Biochemist: The target is a chalcone isomerase domain-containing protein from Vibrio, possibly just one domain of it: MLTCGISYISMLKAAVPVELVASRWHDWPIVGQATLSWILFDIYTAQLRTPTGQYQESQDISPHPMALEITYLRAISRQELIEATQNQWRKLGIASTISQAGLANLQQIFPNILSGDRLVYVSDGKDGEFFFYRQQEDERSIGKISDEAFNDAFLSIWLSPQTEYLMLRNQLIGVNRQ

The starting design is a 69-residue minibinder: NEDEEILEMLEEANKKMKKLEKKMIKFKEKYAKSPNPEDDPEFQKKFKKLQKKYQKLEAEQAILLEKMQ

Predicted structure:
Amino acid sequence: MLTCGISYISMLKAAVPVELVASRWHDWPIVGQATLSWILFDIYTAQLRTPTGQYQESQDISPHPMALEITYLRAISRQELIEATQNQWRKLGIASTISQAGLANLQQIFPNILSGDRLVYVSDGKDGEFFFYRQQEDERSIGKISDEAFNDAFLSIWLSPQTEYLMLRNQLIGVNRQ
Amino acid sequence: NEDEEILEMLEEANKKMKKLEKKMIKFKEKYAKSPNPEDDPEFQKKFKKLQKKYQKLEAEQAILLEKMQ
């Protein structure tokens, strides 16, 4: 058992920092990636990760854990993010009670965006958490959501079959990689 | 105060961006039915004008948002 003692000490010295444990979504395989363009201008790139590297299409928008990472290519105000979300929920037919509560939460969570910023929504399938990266700075948790109706409504913007961005959806869920 | 001035300037920039967005949507709709819009000199002229205005407004927004961070 002398070799176990050496291995134990090595494991303690190599113990994962708390920050790295909190960022487990980083280890999930990529399902797909897409760029949202508005007319001729790229607004952001999006990347979807799941524990298996696959998105299982079903009636449930979030049938498994996932991480949606948005990397912005331009500055966008909090107000513009809120208005964009509101417009997408309206087009998707999200109930006004869910929409109003969701927008109130996002008003407290969403930052102003600079080019190069990342906003990541990590969902366990029911609840979620927003992480924000100011350009090259470290990760910050900026809000938790314990609301399955919000989780589904928010992810529906990109993952609903009724999204107005069907090409982006197909790229995110890996259709083109198959 | 300075914070109020920056917020007011940001509101004005956002308002201009919304107006530009509406113009760009109308522009896209106008030429959606054209088979070769890239060959139309009026399309190219208007697209360049809209692109320039967008880049200017985005740069203004970025400066203001950076000051608020």

How does it sit on the target?

Structural biologist: It is essentially two helices, and the model cannot place it reliably. All structures and binding changes here are computed, with no measurement to confirm them. Each step edits the best design so far, which we call the template.

Biochemist: What happens with Ile25Met in the binder's first helix, plus Tyr54His and Leu65Pro in its second?

Structural biologist: That variant is less likely to bind, by the model. Neither design has a dependable pose, so contacts cannot explain it. Proline tends to break helices, but its effect isn't isolated here.

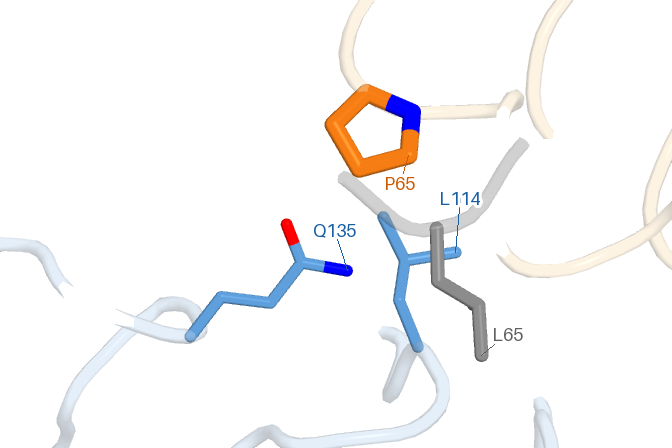
Leu65Pro near target Leu114 and Gln135, with the old binder laid onto the new pose (old side chain gray, new orange, target residues blue). The close-ups each come from a single predicted structure, whose polar contacts are dashed; the text counts only contacts that most of the models share.

Biochemist: And Glu66Arg, in the second helix?

Structural biologist: Predicted binding is essentially unchanged. The charge reverses, but the placement stays uncertain, and we keep the starting design.

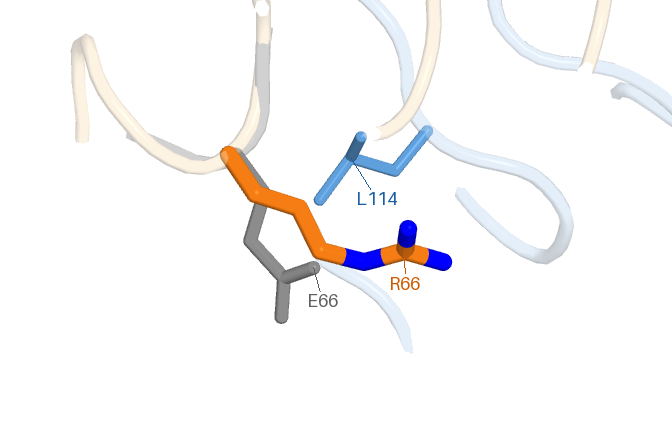
Glu66Arg with target Leu114.

Biochemist: What about Met24Ile, Glu58Asp and Leu65Lys?

Structural biologist: Together they are predicted to destabilize the complex. They add a branch, shorten an acid and put a charge on a hydrophobic position, but without a trustworthy pose I cannot say which matters.

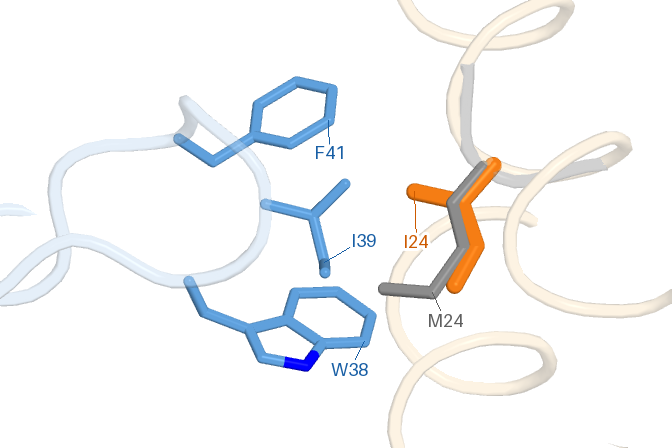
Met24Ile near target Trp38, Ile39 and Phe41, with the old binder laid onto the new pose.

Biochemist: Suppose the edits are Lys18Tyr, Glu58Met and Gln61Lys.

Structural biologist: By the model, binding becomes less likely. There is still no settled interface to explain why, and the starting design remains the template.

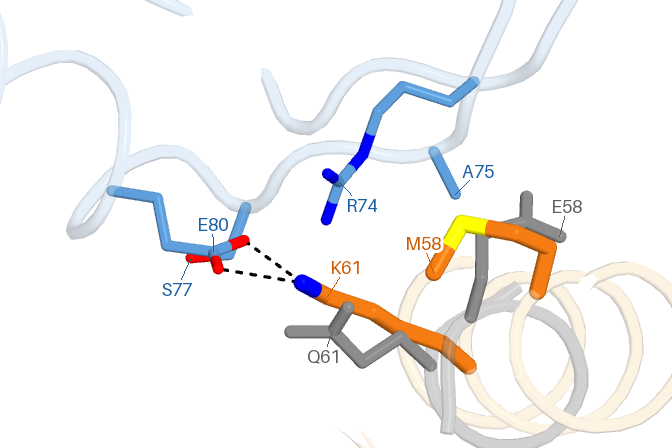
Gln61Lys and Glu58Met with target Arg74, Ala75, Ser77 and Glu80.

Biochemist: What does Leu65Ile do alone?

Structural biologist: It is predicted to stabilize the complex greatly, and gives us a new template. The binder now has a well-defined pose, with Ile65 against the target's loop residues Asn112 and Leu114. Isoleucine matches leucine in size and greasiness but branches nearer the backbone, so I infer that shape matters here.

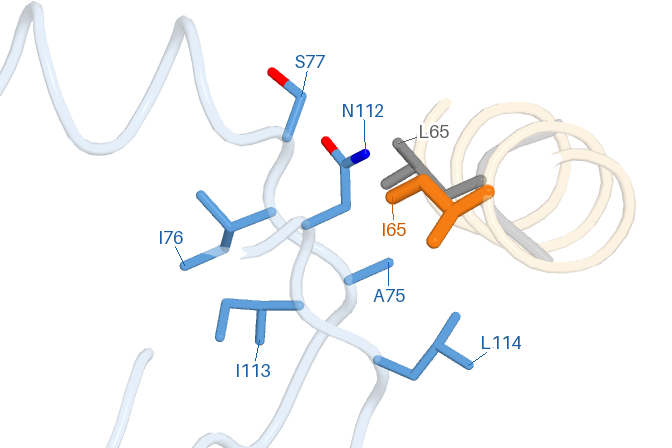
Leu65Ile with target Ala75 to Ser77 and Asn112 to Leu114.

Biochemist: And Ile65Phe at the same position?

Structural biologist: The design is far less likely to bind, by the model. The packing on target Asn112 and Leu114 gives way to an uncertain pose. A broad, rigid ring probably fits poorly there, hydrophobic though it is. Ile65 stays.

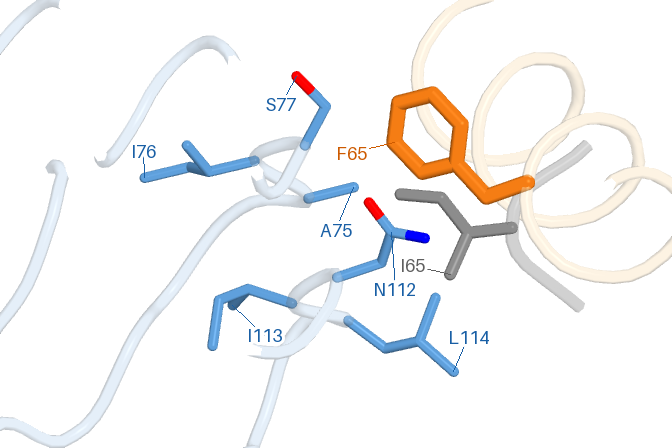
Ile65Phe with target Ala75 to Ser77 and Asn112 to Leu114.

Biochemist: How do Met24Ile, Ile25Val and Ala62Leu fare?

Structural biologist: They are predicted to destabilize the complex severely, and the pose becomes unreliable. In the template, Met24 and Ile25 cover target Trp38 and Ile39, with Met24 also reaching Phe41, while Ala62 grazes target Ala75 and Leu114. Lost reach in the first helix or crowding at 62 could be responsible.

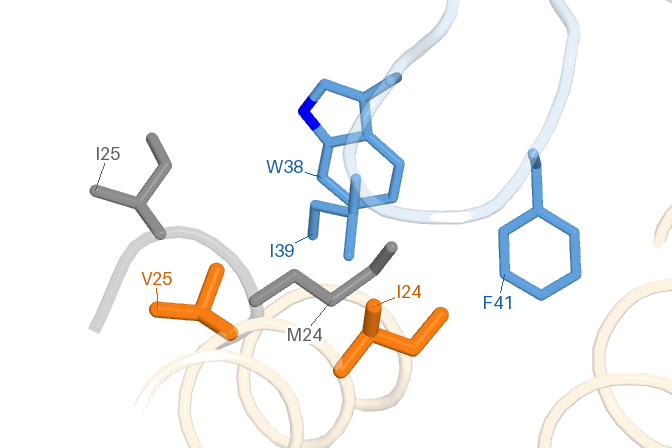
Met24Ile and Ile25Val with target Trp38, Ile39 and Phe41.

Biochemist: What about Met17Gln, Lys18Trp and Ile65Gln?

Structural biologist: Binding is much less likely, by the model, which can no longer place the binder. Met17 only brushes target Arg74 and Glu80, but Lys18 forms a salt bridge with target Glu83 that tryptophan cannot. I suspect the polar replacement of Ile65, given that position's sensitivity, though the edits come together.

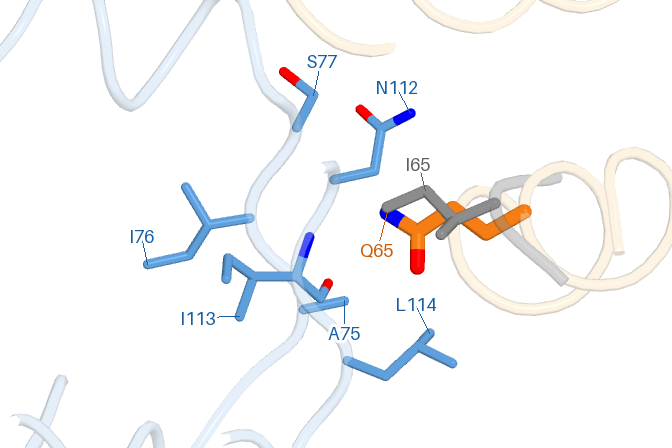
Ile65Gln near target Ala75 to Ser77 and Asn112 to Leu114, with the variant laid onto the earlier design's pose.

Biochemist: Take Lys18His, Ile25Lys and Tyr54Arg.

Structural biologist: A large destabilization is predicted, with no clear pose. The template's Tyr54 lies against target Phe41 and Arg74 and hydrogen-bonds to that arginine, which another arginine might repel. Lys25 would bring charge to hydrophobic Trp38 and Ile39 on the target, and His18 may not sustain the salt bridge. Any could contribute.

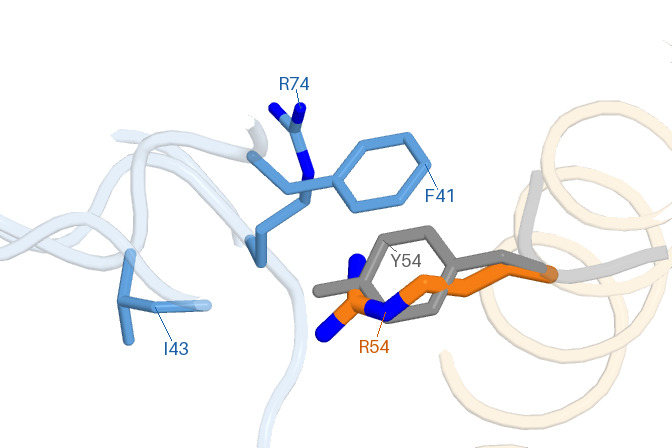
Tyr54Arg with target Phe41, Ile43 and Arg74.

Biochemist: What does Gln61Lys do by itself?

Structural biologist: It is predicted to destabilize the complex, so Gln61 stays. Glutamine hydrogen-bonds to target Arg74 and Glu80. Lysine makes a salt bridge with Glu80 but drops the bond to Arg74, and the binder's Tyr54 loses its bond to Arg74 too. A neutral amide, able to donate and accept, seems better suited between opposite charges.

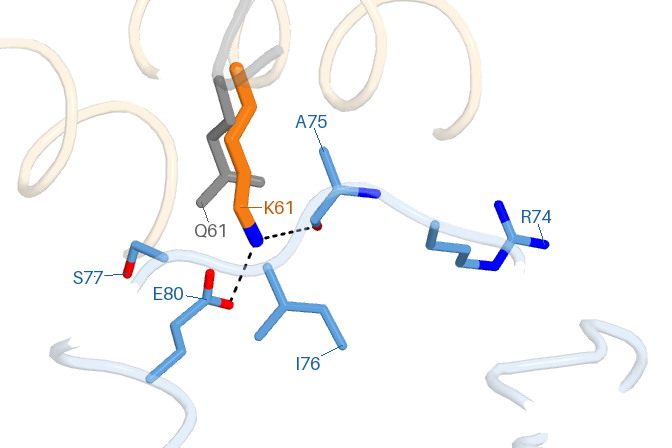
Gln61Lys with target Arg74 to Ser77 and Glu80.

Biochemist: And Asn14Asp, in the first helix?

Structural biologist: This design is more likely to bind, by the model, and becomes the template. Like asparagine, aspartate hydrogen-bonds to target Ser77 and rests against Glu80, but it now puts a negative charge near that acid. It may accept the serine's hydrogen bond more strongly, although the contacts don't really explain the gain.

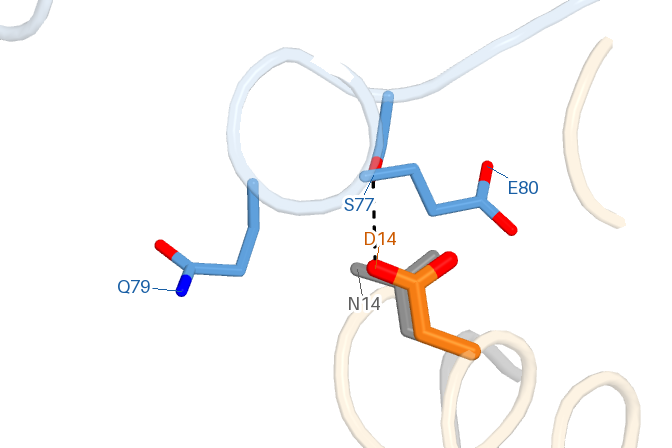
Asn14Asp with target Ser77, Gln79 and Glu80.

Biochemist: How about Lys18Tyr, Ile25Pro and Ile65Met?

Structural biologist: The set is predicted to destabilize the complex sharply, leaving the pose undetermined. It replaces the residues touching target Glu83, Trp38, and Asn112 and Leu114, respectively. Proline may distort the first helix, and methionine lacks isoleucine's branch, but their effects cannot be separated.

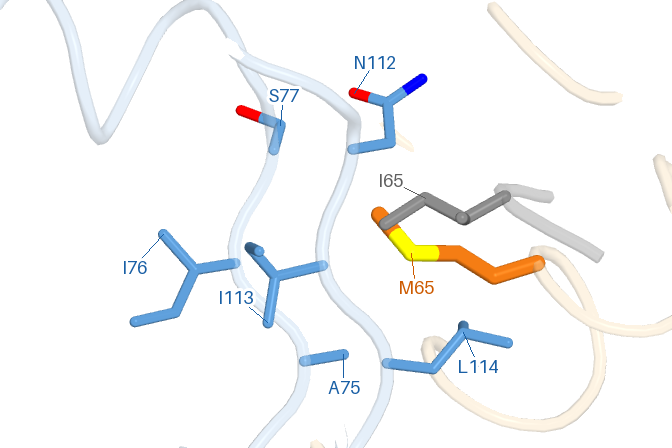
Ile65Met with target Ala75 to Ser77 and Asn112 to Leu114.

Biochemist: What comes of Met17Phe?

Structural biologist: By the model, it makes binding less likely, so Met17 is kept. Methionine lightly touches target Arg74 and Glu80, whereas the ring presses against Arg74. That extra contact doesn't explain a loss, though bulk might disturb the polar bonds around the arginine.

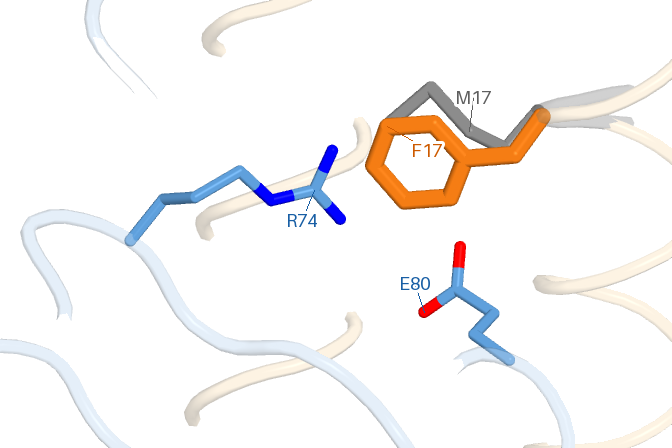
Met17Phe with target Arg74 and Glu80.

Biochemist: And Glu58Asp alone, in the second helix?

Structural biologist: The prediction is a less stable complex, and Glu58 stays. Glutamate lies against target Arg74 and Ala75 and hydrogen-bonds to the Ala75 backbone. Aspartate keeps that bond and the Arg74 contact but loses the packing on Ala75. Meanwhile the binder's Met17 settles against Arg74, and Tyr54 loses its hydrogen bond there. The shorter acid apparently rearranges this cluster.

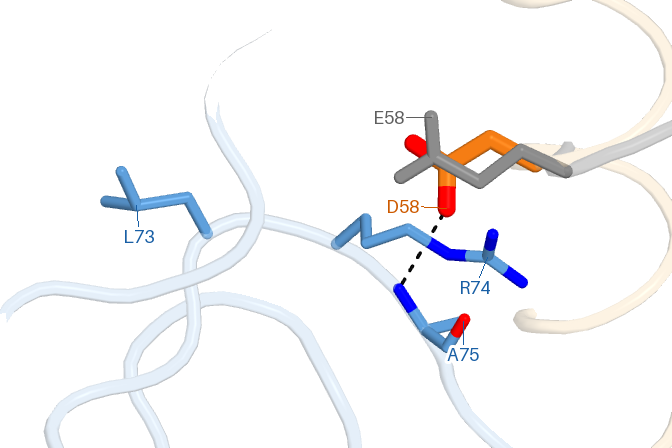
Glu58Asp with target Leu73, Arg74 and Ala75.

Biochemist: What about Ile6Leu, Lys18Tyr and Gln55Tyr?

Structural biologist: They are predicted to stabilize the complex, and all carry forward into the template. Position 6 has no lasting target contact either way. Tyr18 gives up the salt bridge to target Glu83, while Tyr55 meets target Phe41, where glutamine had no consistent partner. The binder's Glu21 also no longer sits near the like charge of target Glu80. Aromatic packing is a plausible cause, but no edit is isolated.

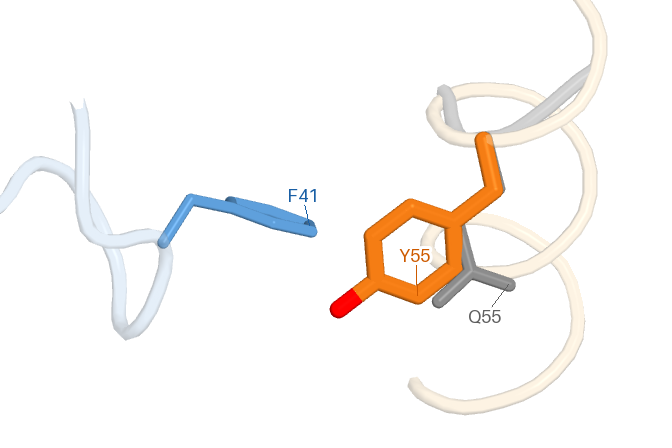
Gln55Tyr with target Phe41.

Biochemist: What does Glu66Met do, near the end of the second helix?

Structural biologist: It leaves the design far less likely to bind, by the model, and is dropped. Either residue lies against target Leu114, so the contacts don't account for this. Glutamate's charge may matter in this pose, though reversing it made no real difference in the unplaced starting design.

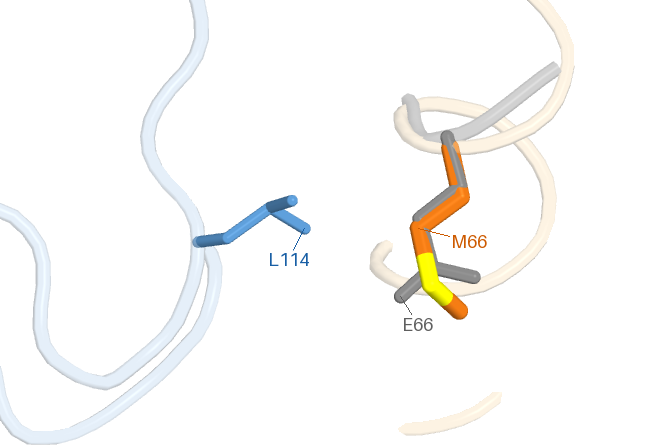
Glu66Met with target Leu114.

Biochemist: And Glu58Asp on the current template?

Structural biologist: It is again predicted to destabilize the complex. Aspartate retains the contact with target Arg74 and the bond to the Ala75 backbone. The binder's Met17 gains packing on Arg74, and Met24 on target Leu40, but Tyr54 once more loses its hydrogen bond to Arg74. The repetition suggests that glutamate's length helps preserve that bond.

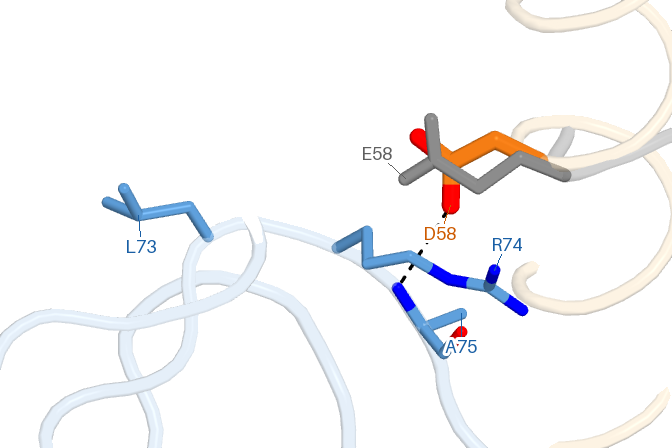
Glu58Asp with target Leu73, Arg74 and Ala75.

Biochemist: Which design is best overall?

Structural biologist: The one carrying Ile6Leu, Asn14Asp, Lys18Tyr, Gln55Tyr and Leu65Ile. By the model, it has a well-defined interface and is far more likely to bind than the start. Its sequence is: NEDEELLEMLEEADKKMYKLEKKMIKFKEKYAKSPNPEDDPEFQKKFKKLQKKYYKLEAEQAILIEKMQ

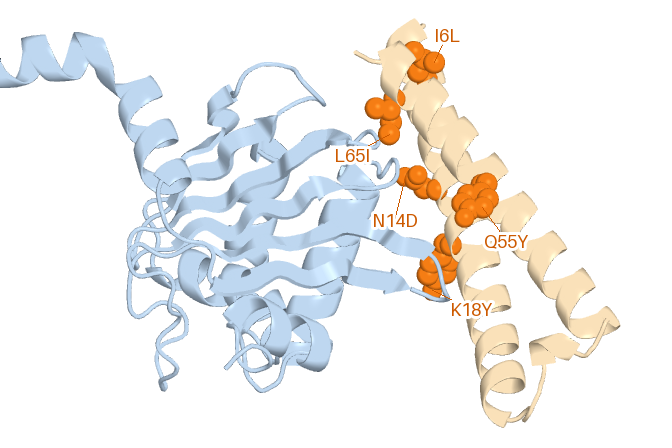
The final complex, with the target pale blue, the binder pale orange and side chains that differ from the start as orange spheres.

Biochemist: So what does this target want from a binder?

Structural biologist: The predictions favor isoleucine at binder position 65, against target Asn112 and Leu114, with Glu66 beside it. Binder Gln69 also hydrogen-bonds to target Arg134, though no edit probes that.

Around target Arg74, Ala75 and Glu80, they favor precise polar partners: the binder's Tyr54 hydroxyl, the long acid of Glu58 and the neutral amide of Gln61. Aspartate is preferred over asparagine at binder position 14, facing target Ser77.

The target's stretch from Trp38 to Phe41 takes largely hydrophobic and aromatic cover, including binder Met24, Ile25, Phe47, Tyr54 and Tyr55, though no single edit tests these.

The predictions argue against leucine or phenylalanine at 65, methionine at 66, lysine at 61, aspartate at 58 and phenylalanine at 17. Helix prolines and charges on the hydrophobic patch look risky, but appear only in combinations. Above all, a new salt bridge or extra packing need not improve predicted binding, particularly when Tyr54 loses its bond to target Arg74.